Target, large ribosomal subunit protein uL13 from unclassified Enterobacteriaceae (possibly one domain of it): MSNNTVSINNNHRSWYLINAKEQILGRLATKIVYYLIGKHKVAYTPSIDIGDYVIVINAQKINITGNKRKNKFYFSHSGYSGGFKKISFEKLISINPQKIIHHAVKGMLPKNKIGCMVLKRLKIYADKTHQHQAQQHIHNI
Starting binder, a 64-residue minibinder: GDEEEADELIDELFRRSARRIERFFRRFLRGLRRNGGEETLEYYADRYDELLDEMFEEFIAELQ

The predicted pose of the binder on its target:
């Protein structure tokens, strides 16, 4: 009886769903990377990409506690006000939450072919609706 | 528009901090190799939150 005790099959990848609502960016990104690189799997090996797909929903509802900074207003030089727009993490998230999460995750991935392939499996949505309802067995985490 | 400005600011924020994030990632992977438990994952998750907060605060201060 032949036994193939080390066989890593990448023909099928699982799909995981993470709700970003109330989650803090760094914790969210770390959790995403954990599943994207396949570290949660027993067969994990750094040289082989066995990672899974990760869907992130409610990206614009990330908890912003502790991340609030605002620019001050300046008076204009010729009687003008320093009417700077308030630039805060909260505002950047409201405009492009996908990009912020994408960058936070990208920075945590290797800068090589594996990292590039892994990053393509990350799907980020601003609200609770995503485009992968046809996938069976999406694991909610 | 506001969307293009936000995109540029996000790009610049992460570009300026890329080496700090890379060093953090290497420490994270070493930590997981030594002890891959959930406690280790949570420790580094909190450290990444702190790093991102610092990056943002420094970036905003430089815009003023």
């Amino acid at each position: 009886m032949s036994n193939n005790t080390v066989s890593i099959n990448n023909n099928h990848r699982s799909w995981y769903l993470i709700n970003a609502k109330e989650q803090i960016l760094g914790r969210l990104a770390t959790k995403i990377v954990y599943y994207l690189i396949g570290k949660h799997k027993v067969a994990y090996t750094p040289s082989i990409d066995i990672g899974d797909y990760v869907i992130v929903i409610n990206a614009q509802k990330i908890n912003i506690t502790g991340n609030k900074r605002k620019n001050k207003f300046y008076f204009s030089h010729s009687g003008y006000s320093g009417g700077f727009k308030k630039i805060s993490f909260e505002k950047l998230i409201s405009i492009n939450p996908q990009k912020i999460i994408h960058h936070a995750v990208k920075g945590m991935l290797p800068k090589n072919k594996i990292g590039c392939m892994v990053l393509k499996r990350l799907k980020i949505y601003a609200d609770k609706t995503h485009q992968h309802q046809a996938q069976q067995h999406i694991h909610n985490i | 528009g506001d969307e293009e400005e936000a995109d540029e600011l996000i790009d610049e924020l992460f570009r300026r901090s890329a080496r700090r994030i890379e060093r953090f990632f290497r420490r994270f992977l070493r930590g997981l190799r030594r002890n891959g438990g959930e406690e280790t994952l949570e420790y580094y998750a909190d450290r990444y939150d702190e790093l991102l907060d610092e990056m943002f605060e420094e970036f905003i201060a430089e815009l003023q």

The binder lies against uL13 as two helices joined by a short loop. Helix 1 runs along a largely nonpolar part of the target. Its Leu9 and Ile10 meet the target's Ile87, Leu92 and Ile100, its Phe14 sits on the target's His103 and Ala104, and its Phe24, Phe25 and Phe28 gather around the target's Met108. Helix 2 covers a second target helix, with Tyr48 over the target's Gly26, Ala29, Ala104 and Met108, and Leu52 on the target's Leu25. Positive target residues surround this nonpolar ground, and acidic binder residues answer several of them: Asp2 pairs with the target's Lys85, Asp11 with its Lys99 and Asp46 with its Arg27.

All structures and binding effects described here come from computation; none has been measured. Each candidate below is built on, and compared with, the best design so far.

**Candidate 1: E42S/A45D**

For E42S/A45D, the computed binding call is weakened relative to the starting design, which is kept. Both positions lie on helix 2 near the target's Arg27. Glu42 only grazes that residue, and Ser42 has no lasting target contact. Ala45 rests on the target's Arg27 and Thr30; Asp45 stays against Arg27 and hydrogen-bonds to Thr30. Tyr48 also gains contact with Thr30. These contacts do not explain the loss.

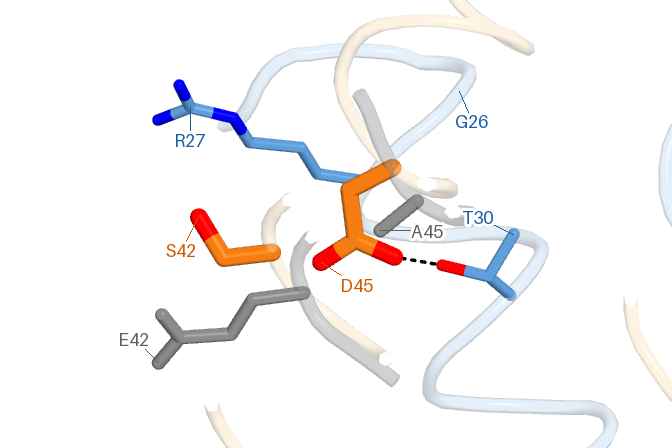
Close-up of E42S/A45D, with the old side chains in gray, the new ones in orange and the target's Gly26, Arg27 and Thr30 in blue. Only one of the repeated predictions is pictured each time, with dashes for its possible hydrogen bonds; a bond that most other predictions lack is treated as absent in the text.

**Candidate 2: F14L/L63Y**

F14L/L63Y is expected to weaken the complex with the target by a large margin, so the starting design stays in place. On helix 1, Phe14 packs against the target's His103 and Ala104, whereas Leu14 keeps only His103. Near the end of helix 2, Leu63 lies loosely by the target's Ile87, and Tyr63 lies just as loosely by its Phe75 and His77. The smaller, non-aromatic leucine probably fills less of the space at position 14, though the pairing leaves each mutation's share unknown.

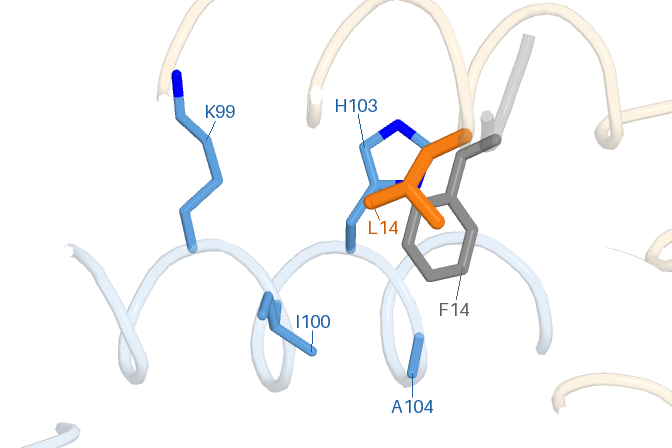
Close-up of F14L beside the target's Lys99, Ile100, His103 and Ala104.

**Candidate 3: L52N/A61G**

What is modeled in this case is L52N/A61G, and it appears to impair binding to the target severely; neither mutation is carried forward. Leu52, on helix 2, packs against the target's Leu25, while Ala61 has no firm target contact. The altered binder has no dependable predicted placement, so its new contacts cannot be read. A likely factor is the polar asparagine facing a nonpolar leucine, but A61G may also contribute.

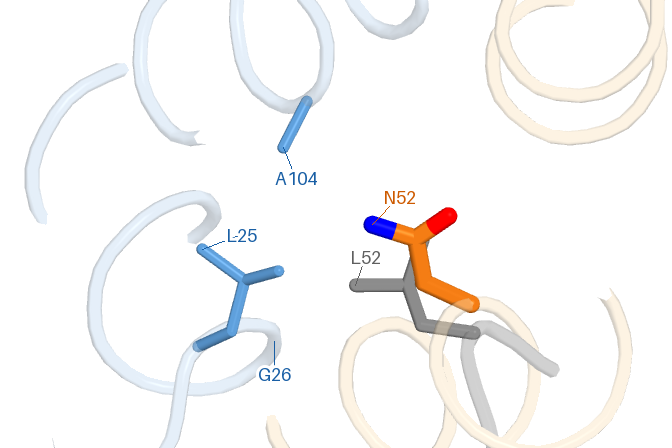
Close-up of L52N, laid onto the earlier design's pose, with the target's Leu25, Gly26 and Ala104.

**Candidate 4: F14L/F56A**

The F14L/F56A pair greatly compromises predicted affinity for the target, and the starting design is retained. Phe14 covers the target's His103 and Ala104 from helix 1. Phe56, on helix 2, packs against the target's Arg69, Ser88 and Phe89. No trustworthy pose emerges for the double mutant. Both changes remove an aromatic ring and much nonpolar bulk, which plausibly costs contact at two places, but their effects cannot be separated.

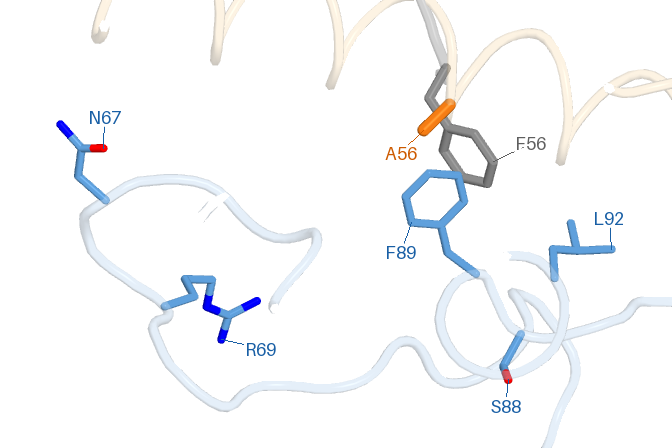
Close-up of F56A near the target's Asn67, Arg69, Ser88, Phe89 and Leu92.

**Candidate 5: D11R/F28L**

With D11R/F28L in place, the binder is predicted to bind the target much worse, and the starting design remains the reference. Asp11 forms a salt bridge with the target's Lys99 and a hydrogen bond with its His103. Phe28, farther along helix 1, packs on the target's Thr30 and Met108. The model gives no reliable arrangement for either replacement. Arginine would bring positive charge towards a lysine, a probable penalty, though the loss of Phe28's ring may matter too.

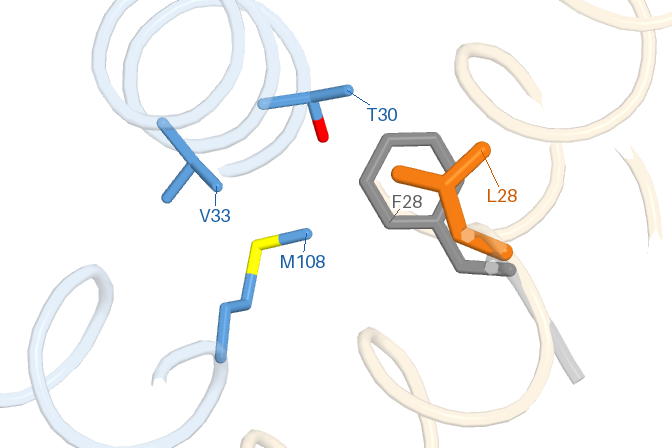
Close-up of F28L, laid onto the earlier design's pose, with the target's Thr30, Val33 and Met108.

**Candidate 6: Y48E**

The bottom line on Y48E is much poorer predicted binding, so Tyr48 is kept. This helix 2 residue packs on the target's Gly26, Ala29, Ala104 and Met108, and its side chain hydrogen-bonds to the backbone of Ala104. With Glu48, the position of the complex is too uncertain for contacts to be assigned. Because this mutation stands alone, the drop belongs to it. The likely reason is that a charged side chain suits this mostly nonpolar patch poorly.

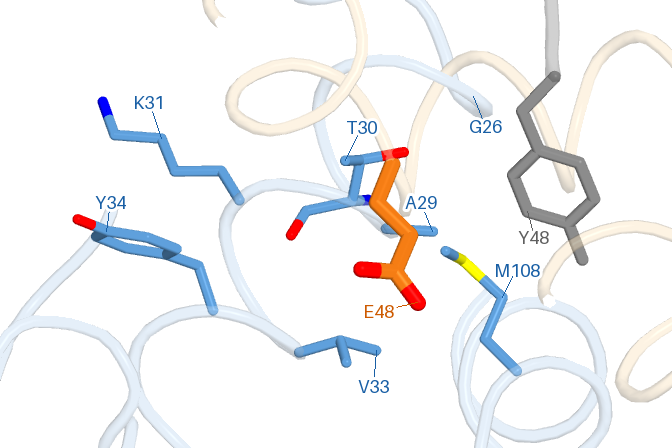
Close-up of Y48E, laid onto the earlier design's pose, with the target's Gly26, Ala29, Thr30, Lys31, Val33, Tyr34 and Met108.

**Candidate 7: D11N/I60T**

For D11N/I60T, the computed binding call is unchanged relative to the best design so far, and the starting residues are kept. Asn11 retains the hydrogen bond to the target's His103 but, being neutral, loses the salt bridge with Lys99. On helix 2, Ile60 packs on the target's Ile87, while Thr60 touches Phe73 instead. As a pair, these exchanges appear tolerable; whether one offsets the other cannot be told.

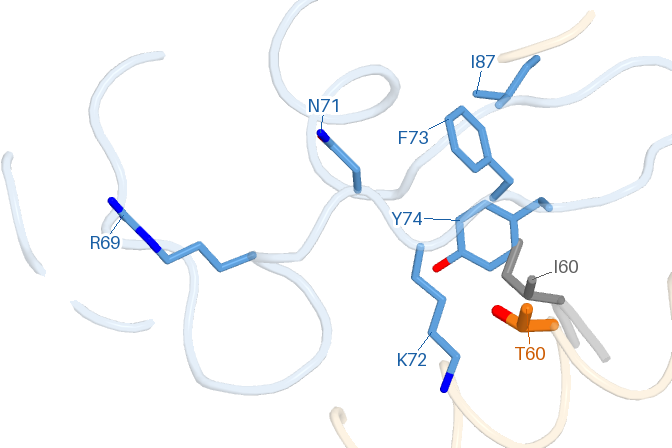
Close-up of I60T with the target's Arg69, Asn71, Lys72, Phe73, Tyr74 and Ile87.

**Candidate 8: F14N/F25Y**

F14N/F25Y is expected to weaken the complex with the target greatly, and the starting design is kept. Both residues are on helix 1: Phe14 packs on the target's His103 and Ala104, and Phe25 on its Met108. The mutant complex cannot be placed with assurance. Asparagine is smaller and more polar than phenylalanine, a plausible handicap at position 14. Tyr25 keeps a ring but adds a hydroxyl, and its separate effect is unknown.

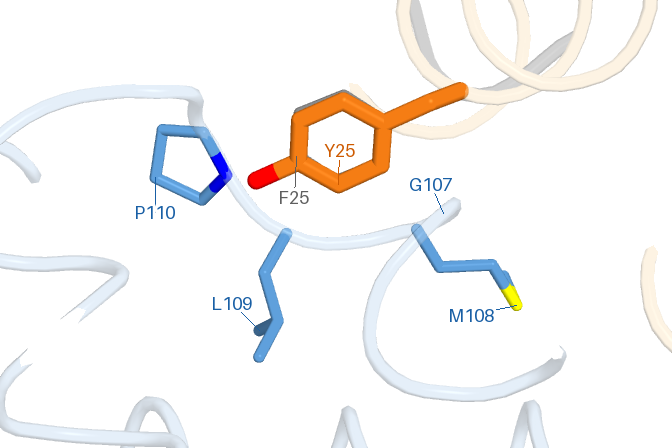
Close-up of F25Y near the target's Gly107, Met108, Leu109 and Pro110.

**Candidate 9: F14I/E42Y**

What is modeled here is F14I/E42Y, and it appears to impair binding to the target strongly; the starting design still stands. Phe14 again gives up its packing on the target's His103 and Ala104, this time to a branched, non-aromatic residue. Glu42, which only brushes the target's Arg27, becomes an uncharged tyrosine. The predicted pose is too unsettled to show what either new side chain does. Loss of the ring at position 14 may contribute, but E42Y cannot be excluded.

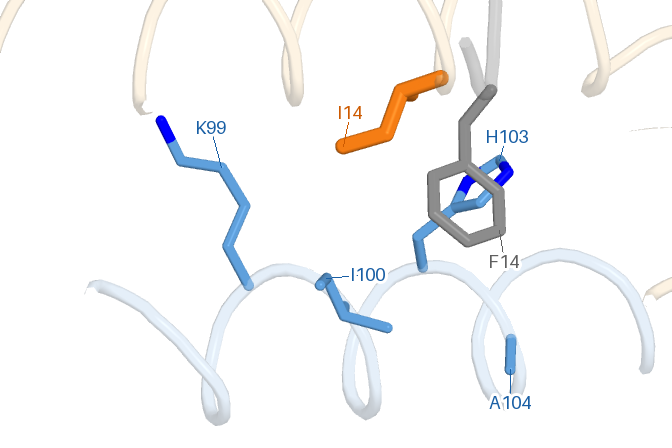
Close-up of F14I beside the target's Lys99, Ile100, His103 and Ala104.

**Candidate 10: G36P**

The G36P mutation boosts predicted affinity for the target, and Pro36 is carried forward. Position 36 lies in the loop between the helices and has no firm target contact before or after the change. The one recorded difference is a loss: Asp49 no longer hydrogen-bonds to the backbone of the target's Arg27. Contacts therefore do not explain the gain. Proline is more rigid than glycine, so a steadier loop is a possible reason.

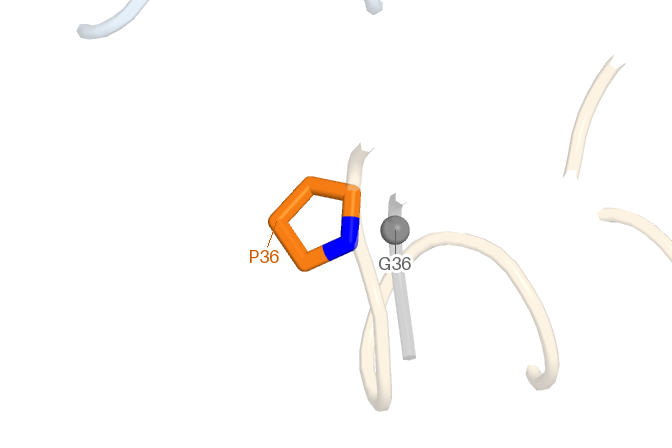
Close-up of G36P in the binder's loop, where no target residue is close enough to be drawn.

**Candidate 11: F28H/E54A**

With F28H/E54A in place, the binder is predicted to bind the target much worse, so the design with Pro36 is kept. Phe28 packs on the target's Thr30 and Met108; His28 has no lasting target contact. Position 54, on helix 2, has none in either form. Elsewhere, Glu5 gains a hydrogen bond to the target's Ser76, but Asp7 loses Lys99, Ile10 loses His103 and Ile21 loses Met108. The more polar histidine probably suits this nonpolar site less well, although E54A is also present.

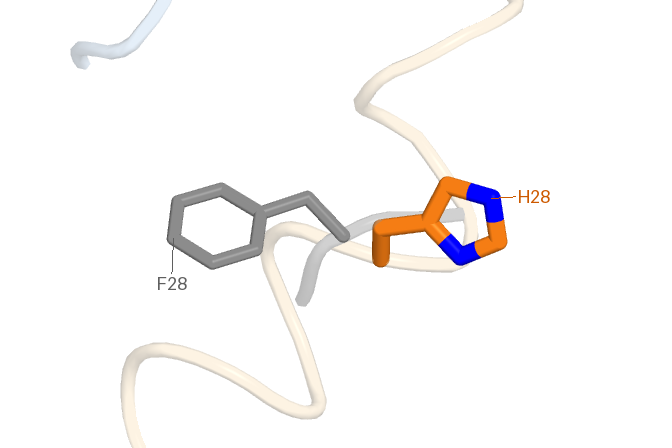
Close-up of F28H, with the old binder laid onto the new pose and no target residue close enough to be drawn.

**Candidate 12: L13F/E62A**

The bottom line on L13F/E62A is improved predicted binding, and both mutations join Pro36 in the best design so far. Leu13, on helix 1, has no firm target contact, whereas Phe13 packs on the target's Phe89. Phe56 also gains contact with the neighboring Ser88. Position 62, on helix 2, touches nothing steadily in either form. The larger aromatic side chain at position 13 plausibly helps by reaching Phe89, but a contribution from E62A remains possible.

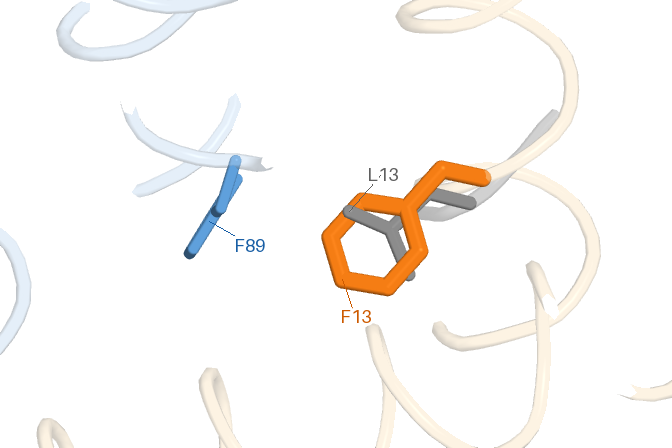
Close-up of L13F with the target's Phe89.

**Candidate 13: A6G**

For A6G, the computed binding call is unchanged relative to the best design so far, which keeps Ala6. On helix 1, Ala6 packs on the target's Ile95; Gly6, lacking a side chain, is only loosely near Leu92 and Ile95. Ile10 also loses His103. Against this, Asp49 hydrogen-bonds to the backbone of Arg27, and Asp53 packs on Arg69. These gains may balance the losses.

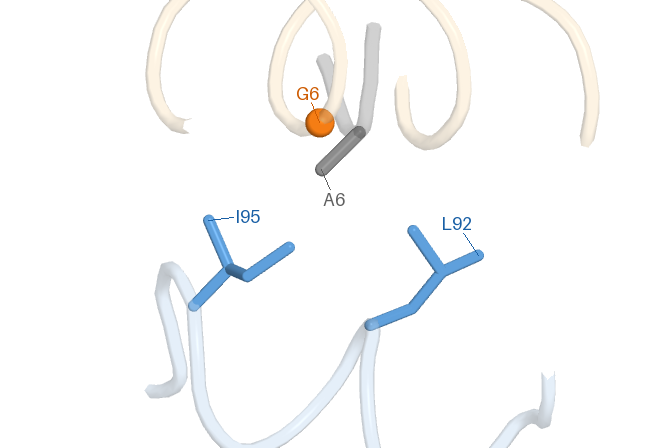
Close-up of A6G near the target's Leu92 and Ile95.

**Candidate 14: A45Q/Y48R**

A45Q/Y48R is expected to weaken the complex with the target by a large margin, and neither mutation is kept. Ala45 packs on the target's Arg27 and Thr30. Tyr48 covers Gly26, Ala29, Ala104 and Met108 and hydrogen-bonds to the backbone of Ala104. The new complex lacks a trustworthy pose. A charged arginine is probably ill suited to the mostly nonpolar patch beneath position 48, but the effect of Gln45 is not isolated.

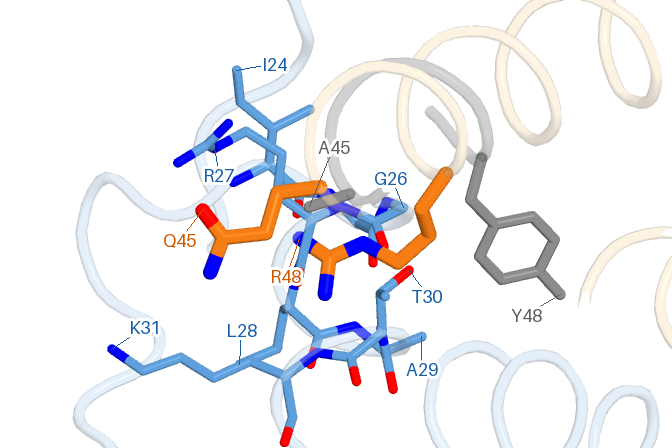
Close-up of A45Q/Y48R, laid onto the earlier design's pose, with target residues Ile24 to Lys31.

**Candidate 15: D2N/Y44F**

What is modeled in this case is D2N/Y44F, and it appears to leave binding to the target unaffected; the best design so far keeps Asp2 and Tyr44. At the start of helix 1, Asp2 forms a salt bridge with the target's Lys85, which neutral Asn2 cannot do. On helix 2, position 44 stays only loosely near the target's Thr30 with either residue. The pair's neutral result suggests that the salt bridge to Lys85 adds little here.

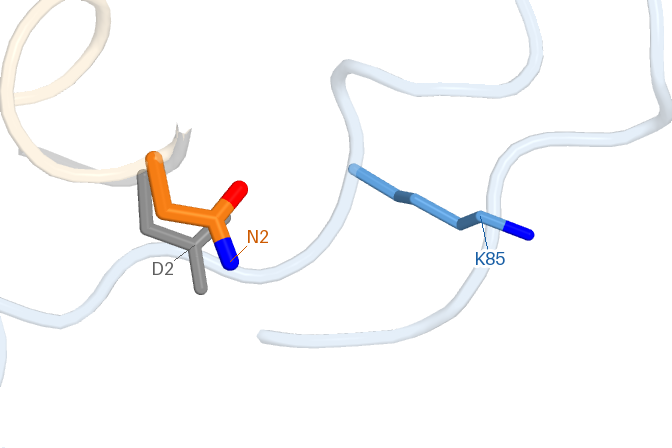
Close-up of D2N with the target's Lys85.

**Candidate 16: L41R/Y48F**

The L41R/Y48F pair boosts predicted affinity for the target, and both mutations are carried forward. On helix 2, Leu41 packs on the target's Thr30 and Tyr34; Arg41 keeps Tyr34 and adds a hydrogen bond to it. Phe48 gives up Tyr48's hydrogen bond to the backbone of Ala104 but still covers Gly26, Ala29, Ala104 and Met108, and also reaches Thr30. Glu5 and Phe14 gain contacts, while Ile10, Phe28 and Glu42 each lose one. Keeping an aromatic ring at position 48 plausibly preserves the packing there, but the two mutations' shares remain unresolved.

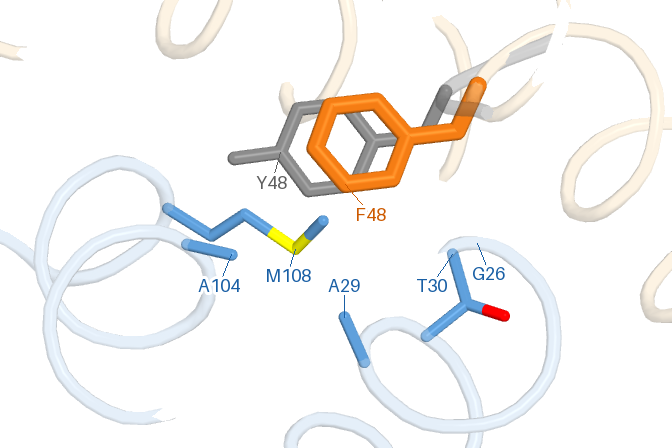
Close-up of Y48F with the target's Gly26, Ala29, Thr30, Ala104 and Met108.

**The final design**

The last candidate is the overall best. It combines L13F, G36P, L41R, Y48F and E62A, and is predicted to bind far better than the starting design.

Final binder: GDEEEADELIDEFFRRSARRIERFFRRFLRGLRRNPGEETREYYADRFDELLDEMFEEFIAALQ

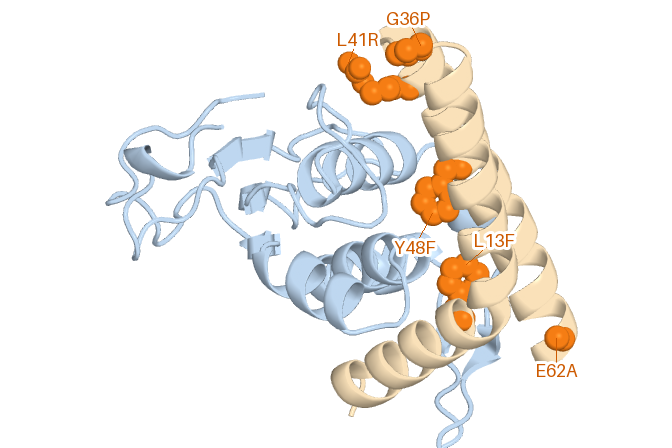
The whole final complex, with the target in pale blue, the binder in pale orange and the side chains that differ from the start as orange spheres.

**What this target favors in a binder**

The predictions favor a broad nonpolar interface with aromatic residues at its center. Position 48 needs an aromatic side chain over the target's Gly26, Ala29, Ala104 and Met108: glutamate alone is predicted to be very harmful, arginine fails within a pair, and phenylalanine appears in an improved pair. Phenylalanine is also the safest choice at position 14, where leucine, isoleucine and asparagine all fare badly, though always beside another mutation. The same caution applies to keeping Phe28 near Thr30 and Met108, Phe56 near Phe89, and Leu52 on Leu25. Phe13 offers a further aromatic contact with Phe89.

Around this center, acidic binder residues suit the target's positive rim, including Arg27, Arg69 and Lys99. Not every salt bridge seems essential, however: the pairs containing D2N and D11N are predicted to be neutral. Arginine at position 11, facing Lys99, is best avoided, although its poor result came together with F28L. Arginine is acceptable at position 41, where it meets Tyr34 instead.

Position 6 tolerates glycine, and proline at position 36 helps without touching the target. The loop between the helices therefore deserves attention alongside the interface itself.